Q: A leucine on an exposed strand sits at the centre of this site, with charged residues around it. The target is a TOBE domain-containing protein from Echinicola: MNQVEGQISGIQSSDHMSLVFLDLGNGIEFQSILLDTQESAHYLQKGNRVNILFKETELVLSKEKEINISLENQILASITEIKKGEILTRIRLKTVIGDLVALISTTSSNNMSLKVKEPILAMVKFNEVILSPL

The starting binder is this nanobody: QVQLQESGGGLVQAGGSLRLSCAASGTTFIIFLMGWYRQAPGKERELVAGIDSDDDTFYADSVKSRFTISRDNAKNTVYLQMNSLKPEDTAVYYCAALVQSRASRLYWGQGTQVTVSS

Structure prediction before any mutation:
Amino acid sequence: MNQVEGQISGIQSSDHMSLVFLDLGNGIEFQSILLDTQESAHYLQKGNRVNILFKETELVLSKEKEINISLENQILASITEIKKGEILTRIRLKTVIGDLVALISTTSSNNMSLKVKEPILAMVKFNEVILSPL
Amino acid sequence: QVQLQESGGGLVQAGGSLRLSCAASGTTFIIFLMGWYRQAPGKERELVAGIDSDDDTFYADSVKSRFTISRDNAKNTVYLQMNSLKPEDTAVYYCAALVQSRASRLYWGQGTQVTVSS
Repeated sequence: MNQVEGQISGIQSSDHMSLVFLDLGNGIEFQSILLDTQESAHYLQKGNRVNILFKETELVLSKEKEINISLENQILASITEIKKGEILTRIRLKTVIGDLVALISTTSSNNMSLKVKEPILAMVKFNEVILSPL
Repeated sequence: QVQLQESGGGLVQAGGSLRLSCAASGTTFIIFLMGWYRQAPGKERELVAGIDSDDDTFYADSVKSRFTISRDNAKNTVYLQMNSLKPEDTAVYYCAALVQSRASRLYWGQGTQVTVSS
């Protein structure tokens, strides 16, 4: 499980859903879609700091550093470690907001020819991002 | 806006050396990495060498140990020292800046031709 800290910079609510905007610093903004509102979850307030969580299996990697794709949450990284298994490959990433881990198929890792120190784009869809109070 | 200006390309015989430079100017966006891509005729543009804000470096396997990327501490300038050049290094070399933002951006220089003759 990847975990980073950020500040709620905005909230847009409709019905029983909220789209939460998160300032991670360094010009990075994430989004999360929740089935909560400010009324149903008191921690959902602009200015609050929160834990931001997303699975290692939901982190998508691309060698294209500028890509028109419906993955809202994007961060540049450098590969620091590649731990290849028979089926799954674990990739450690350095980013300006801390270390992340991607878990991808070994077939994908081989086909992409990933290398340690290589710059890469890491992305996660807004519905795979979970918020938790500090 | 980041603006990039390359210099140092040209024609050289195999085994020779060239030094490319790239000066960056413009906005104060967070630059994740500066470096060079290259594009040979009929091939896709590939990352050749890069240096990040922590001075960590990356090299493509095809140029490792022959090329050295460095940064001028006093200037927003990066250099690519290219030694032991081979005909297969012939390409247009583009300076690039990877900028961290909500969506990542690539900024490109105009390109400089490197031609390595047999």

How should I read the results?

A: Structures and outcomes alike are computed predictions, not measurements. Numbering runs sequentially along each chain, not by an antibody scheme. Mutations are always in the binder, and each variant is compared with the parent, the best design so far.

Q: What about Asp56 to Tyr, Gln100 to Trp and Ala103 to Lys?

A: Asp56 forms a salt bridge with target Lys94, Ala103 grazes Gln74, and Gln100 lies against Ile28, Ile75 and the central Leu76, hydrogen-bonding to that leucine's backbone. Predicted binding is far weaker. No reliable pose emerges, perhaps because aromatic rings replace well-matched polar groups.

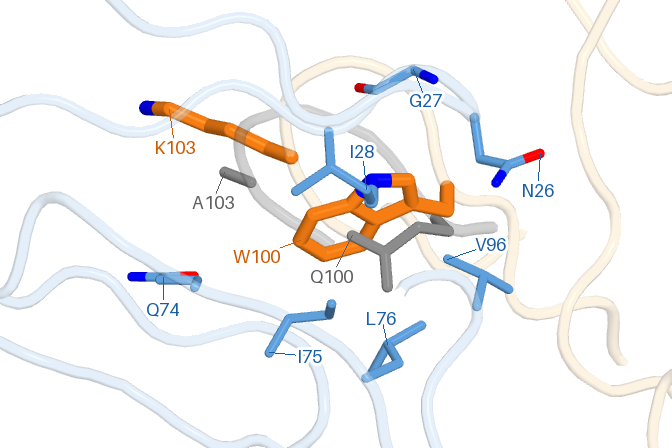
Gln100 to Trp and Ala103 to Lys near target Ile28, Gln74 and Leu76, with old side chains gray, new ones orange and target residues blue. In every panel, a dashed line is a polar contact in that particular model; some don't hold up in repeat predictions, and the text doesn't count them.

Q: And Leu33 to Val, Gln100 to Trp and Ser104 to Tyr?

A: Leu33 rests on target Pro119, while Ser104 touches Leu76 and hydrogen-bonds to the Lys65 backbone. Predicted affinity falls sharply. The binder's placement is uncertain, though the added bulk in CDR3 may crowd the site.

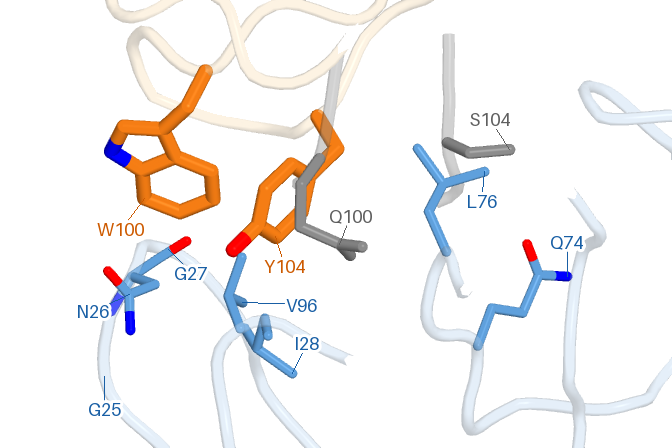
Ser104 to Tyr and Gln100 to Trp, overlaid on the parent's pose near target Ile28, Gln74 and Leu76.

Q: How do Asp54 to Leu, Phe58 to Leu and Leu98 to Gln fare?

A: Asp54 pairs with target Lys94, Phe58 covers Lys117, Glu118 and Pro119, and Leu98 meets Lys65 and Leu76. The variant is strongly disfavored by the calculation and has no dependable pose. Losing a charge, a ring or a nonpolar contact could each contribute.

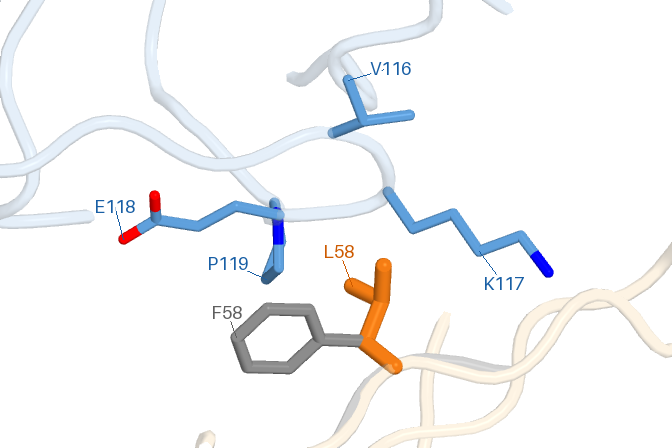
Phe58 to Leu, overlaid on the parent's pose beside target Lys117, Glu118 and Pro119.

Q: What of Phe32 to Leu, Asp54 to Tyr and Ser104 to Thr?

A: Phe32 lies across target Leu76, Ala77 and Ser78, Asp54 pairs with Lys94, and Ser104 bonds to the Lys65 backbone. The modelled interface deteriorates badly. No trustworthy contacts remain to explain it, although tyrosine cannot replace Asp54's charge.

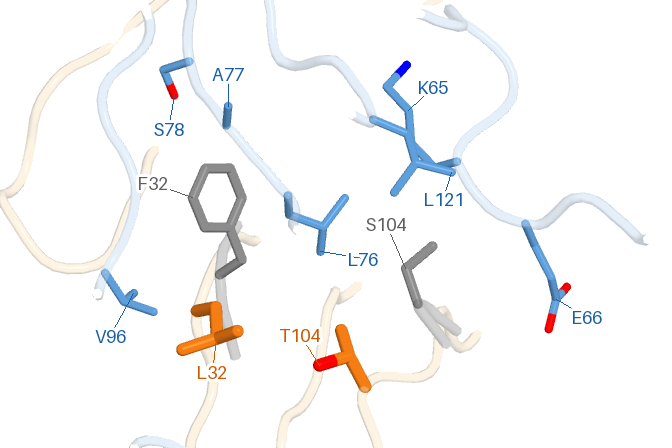
Ser104 to Thr and Phe32 to Leu, overlaid on the parent's pose near target Lys65, Leu76 and Ser78.

Q: Suppose Thr57 goes to Asp and Phe58 to Ile?

A: Thr57 only brushes target Lys117, while Phe58 spans Lys117 to Pro119. This pair is far inferior by the score. The pose is unreliable, possibly because branched isoleucine cannot cover what a flat ring does.

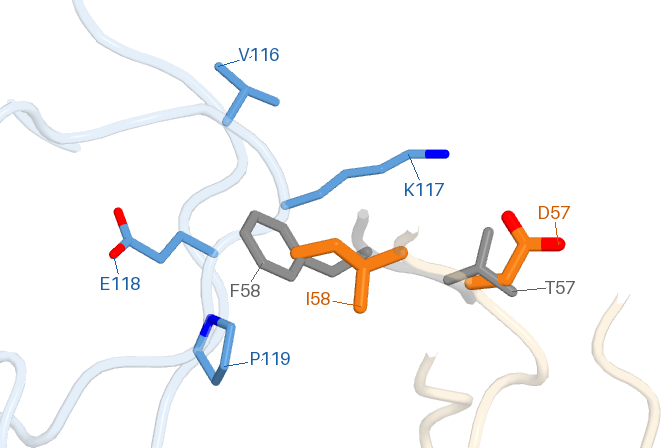
Phe58 to Ile and Thr57 to Asp beside target Val116 through Pro119.

Q: And Phe58 to Ile with Ser104 to Phe and Arg105 to His?

A: Phe58 covers that same stretch, Ser104 bonds to the target's Lys65 backbone, and Arg105 forms a salt bridge with Glu66. Predicted binding is much weaker, with no settled pose. The ring at 58, the hydroxyl and the charge go together, so their effects cannot be separated.

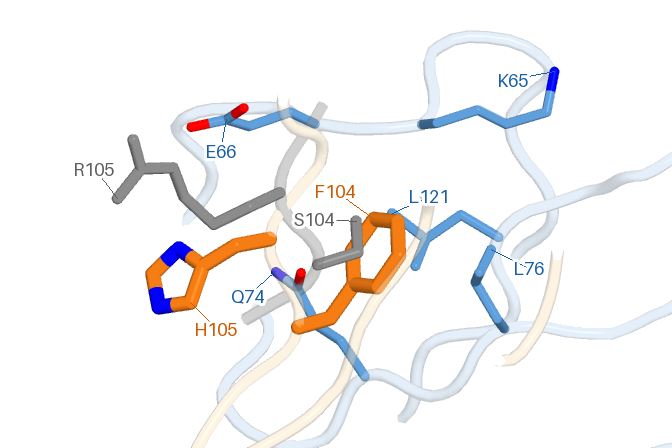
Ser104 to Phe and Arg105 to His near target Lys65, Glu66 and Leu76.

Q: What does Leu106 to Glu do?

A: Leu106 hardly reaches target Lys65 and Glu66. Predicted affinity rises, and this becomes the parent. Glu106 and Arg105 gain backbone hydrogen bonds to Glu66, although binder Leu33 and Leu47 slip off Pro119. A polar residue probably suits this charged loop better than leucine.

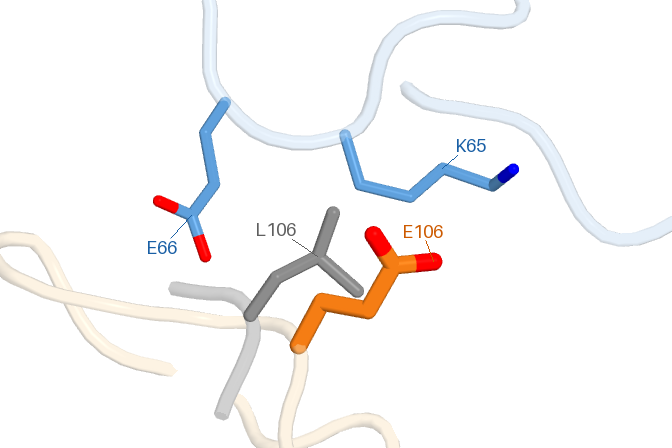
Leu106 to Glu beside target Lys65 and Glu66.

Q: How about Phe32 to Leu, Leu98 to Glu and Ser104 to Tyr?

A: Phe32 covers target Leu76 to Ser78, Leu98 now touches Lys65 and Pro119, and Ser104 hydrogen-bonds to Glu66. The calculation heavily disfavors the variant and finds no convincing pose. Burying a charge at 98 is one possible cause.

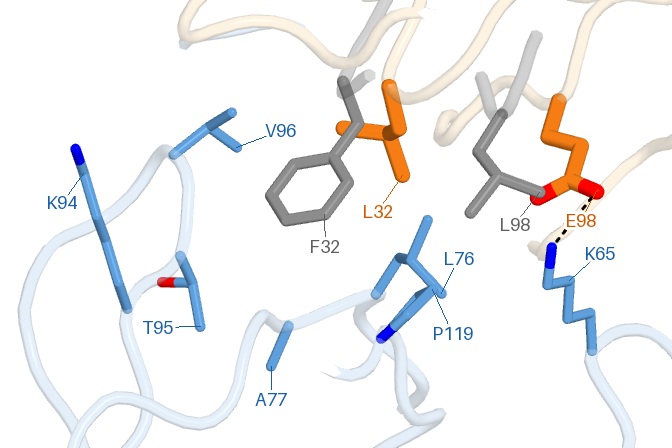
Phe32 to Leu and Leu98 to Glu near target Lys65, Leu76, Val96 and Pro119.

Q: What happens with Phe32 to Ser and Leu98 to Ile?

A: Phe32 again starts on target Leu76 to Ser78, and Leu98 on Lys65 and Pro119. The modelled interface improves, so both mutations are kept. The pose shifts: Ser32 scarcely touches Leu76, but Ile98 and Leu33 reach it, and Leu33 and Leu47 regain Pro119. This repacking may outweigh the lost ring.

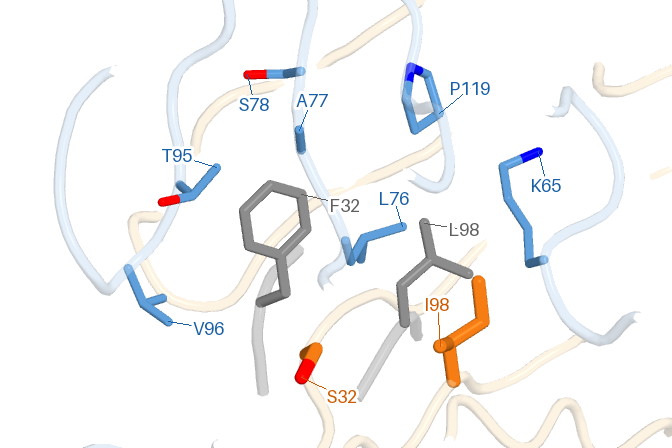
Phe32 to Ser and Leu98 to Ile near target Lys65, Leu76 and Pro119.

Q: And Leu33 to Tyr, Met34 to Thr and Ser101 to Gly?

A: Leu33 sits on target Leu76 and Pro119, Met34 has no lasting target contact, and Ser101 skims Gly27 to Glu29. The variant is superior by the score and becomes the parent. Tyr33 keeps leucine's partners, Thr34 stays clear, and Gly101 bonds backbone to backbone with Glu29. Glycine's flexibility may permit that pairing, but its share is not isolated.

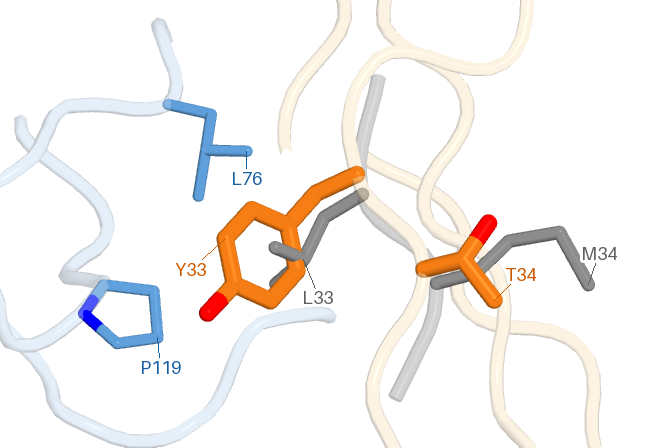
Leu33 to Tyr and Met34 to Thr, with target Leu76 and Pro119.

Q: What about Ile98 to Phe alone?

A: Ile98 nestles against target Lys65 and Leu76. Predicted binding is weaker. Phe98 keeps both partners, but binder Ser104 loses its hydrogen bonds to Lys65 and Gln74 and its contact with Leu121. In this parent, the ring may disturb CDR3 more than gains elsewhere repay.

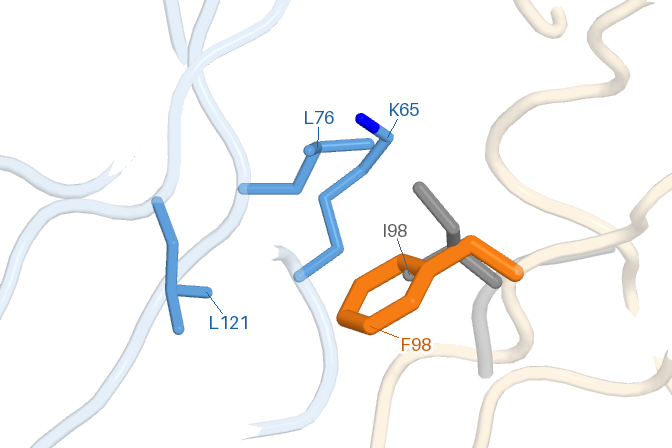
Ile98 to Phe among target Lys65, Leu76 and Leu121.

Q: How do Ser32 to Phe, Tyr33 to Leu and Gln100 to Asn compare?

A: Ser32 grazes target Leu76, Tyr33 covers Leu76 and Pro119, and Gln100 still bonds to the Leu76 backbone. Predicted affinity falls steeply, and no credible pose appears. Phe32 and Leu33 work in earlier designs, so suspicion falls on asparagine, which may be too short for that bond.

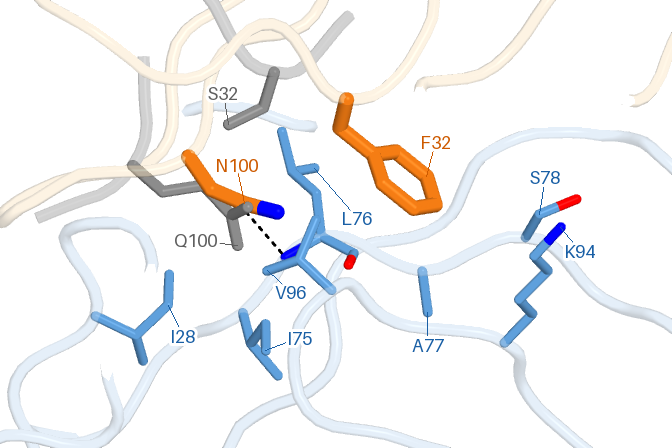
Gln100 to Asn and Ser32 to Phe near target Ile28, Ile75 and Leu76.

Q: And Ser32 to Phe with Ser53 to Lys and Ile98 to Phe?

A: Ser32 and Ser53 only brush target Leu76 and Val96 respectively, while Ile98 meets Lys65 and Leu76. The calculation favors this combination, which is carried forward. Phe32 spreads over Leu76 to Ser78, Thr95 and Val96, Lys53 leans on Val96, and Phe98 adds Pro119. Binder Tyr33 and Asp56 gain polar bonds to Lys117. Ser104 again loses hydrogen bonds, but the broader packing seems to compensate.

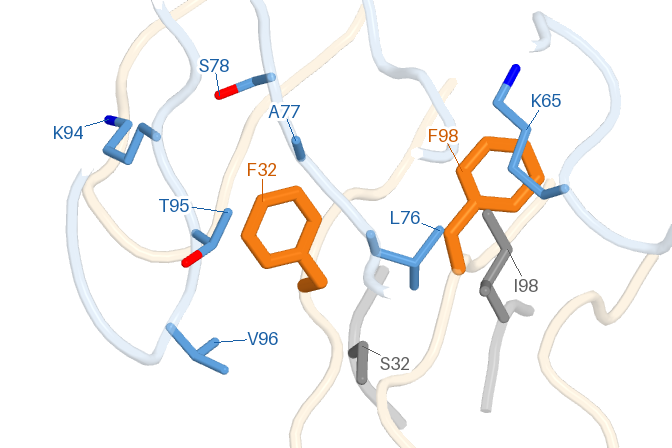
Ser32 to Phe and Ile98 to Phe near target Lys65, Leu76 and Val96.

Q: What does Phe58 to Ile do by itself?

A: Phe58 now lies along target Lys115, Lys117 and Glu118. The modelled interface deteriorates severely. Ile58 merely grazes Val116, Tyr33 and Asp56 lose their bonds to Lys117, and Phe98 leaves Leu76. The ring probably anchors this edge against the nonpolar stems of the charged side chains, consistent with the earlier losses involving position 58.

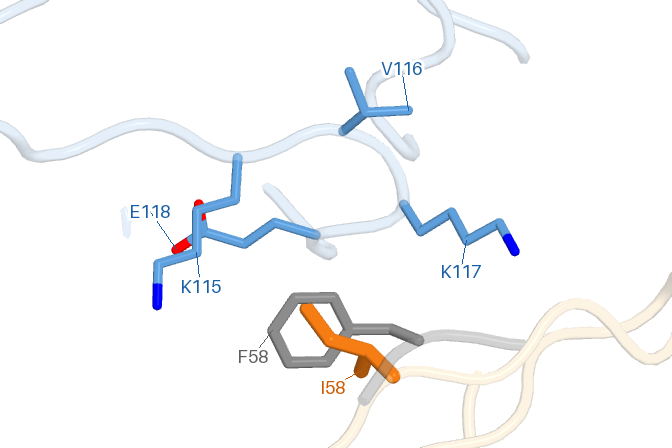
Phe58 to Ile beside target Lys115 through Glu118.

Q: And Ala103 to Arg?

A: Ala103 has no persistent target contact here. Predicted binding is stronger, making this the parent. Arg103 lies against target Gln74 and hydrogen-bonds to the backbones of Ile67 and Leu71, probably because its long side chain reaches carbonyls that alanine cannot. Binder Arg102 gains a backbone bond with Gly27, while Ser104 and Arg105 lose hydrogen bonds to Glu66.

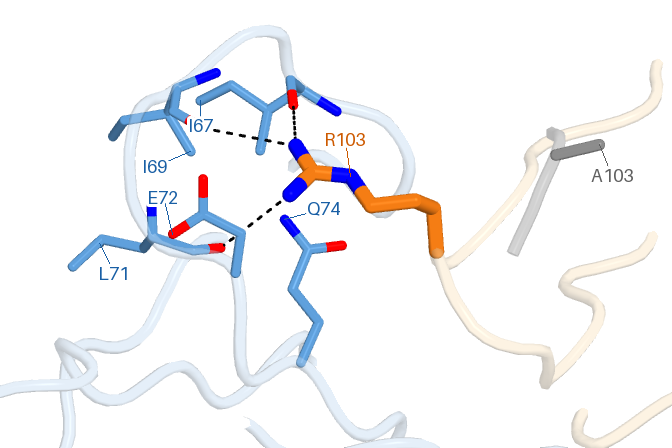
Ala103 to Arg near target Ile67, Leu71 and Gln74, with the old binder overlaid on the new pose.

Q: What about Phe98 to Leu?

A: Phe98 touches target Lys65, Leu76 and Pro119. The variant is inferior by the score. Leu98 keeps those neighbours, but binder Ser104 loses Gln74 and Leu121, and Glu106 loses its bond to the Lys65 backbone. Since phenylalanine loses to isoleucine in an earlier parent, the best size here seems to depend on the surrounding residues.

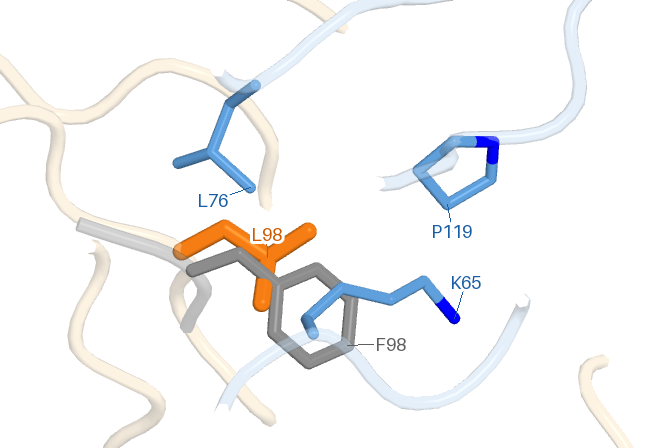
Phe98 to Leu among target Lys65, Leu76 and Pro119.

Q: Which design comes out best overall?

A: The Ala103 to Arg variant, whose modelled interface is confident and far superior to the start. It also carries Tyr33, Thr34, Lys53, Phe98, Gly101 and Glu106, with Phe32 restored: QVQLQESGGGLVQAGGSLRLSCAASGTTFIIFYTGWYRQAPGKERELVAGIDKDDDTFYADSVKSRFTISRDNAKNTVYLQMNSLKPEDTAVYYCAAFVQGRRSREYWGQGTQVTVSS

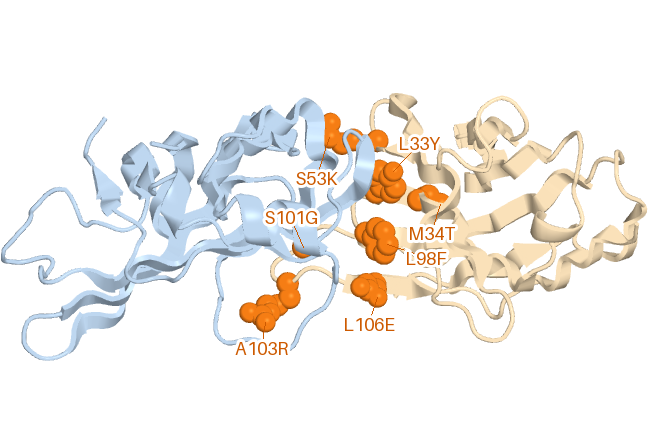
The final complex, with the target pale blue, the binder pale orange and side chains that differ from the start as orange spheres.

Q: What does this target want from a binder?

A: The predictions favor nonpolar cover over target Leu76, Val96 and Pro119, supplied by binder Phe32, Tyr33 and Phe98, though the choices at 32 and 98 depend on context. The clearest single-mutation evidence supports Phe58 along target Lys115 to Glu118, Arg103 reaching the loop backbone, and Glu106 beside Lys65 and Glu66.

Around these, the favored designs keep binder Asp52, Asp54 and Asp56 facing target Lys94, Arg102 and Arg105 pairing with Glu29 and Glu66, and Gln100 and a small Ser104 bonding to the target backbone. The calculations argue against isoleucine at 58. They also disfavor variants that replace Gln100 or Ser104, remove those CDR2 charges or make position 98 polar, although these mutations appear only in combinations.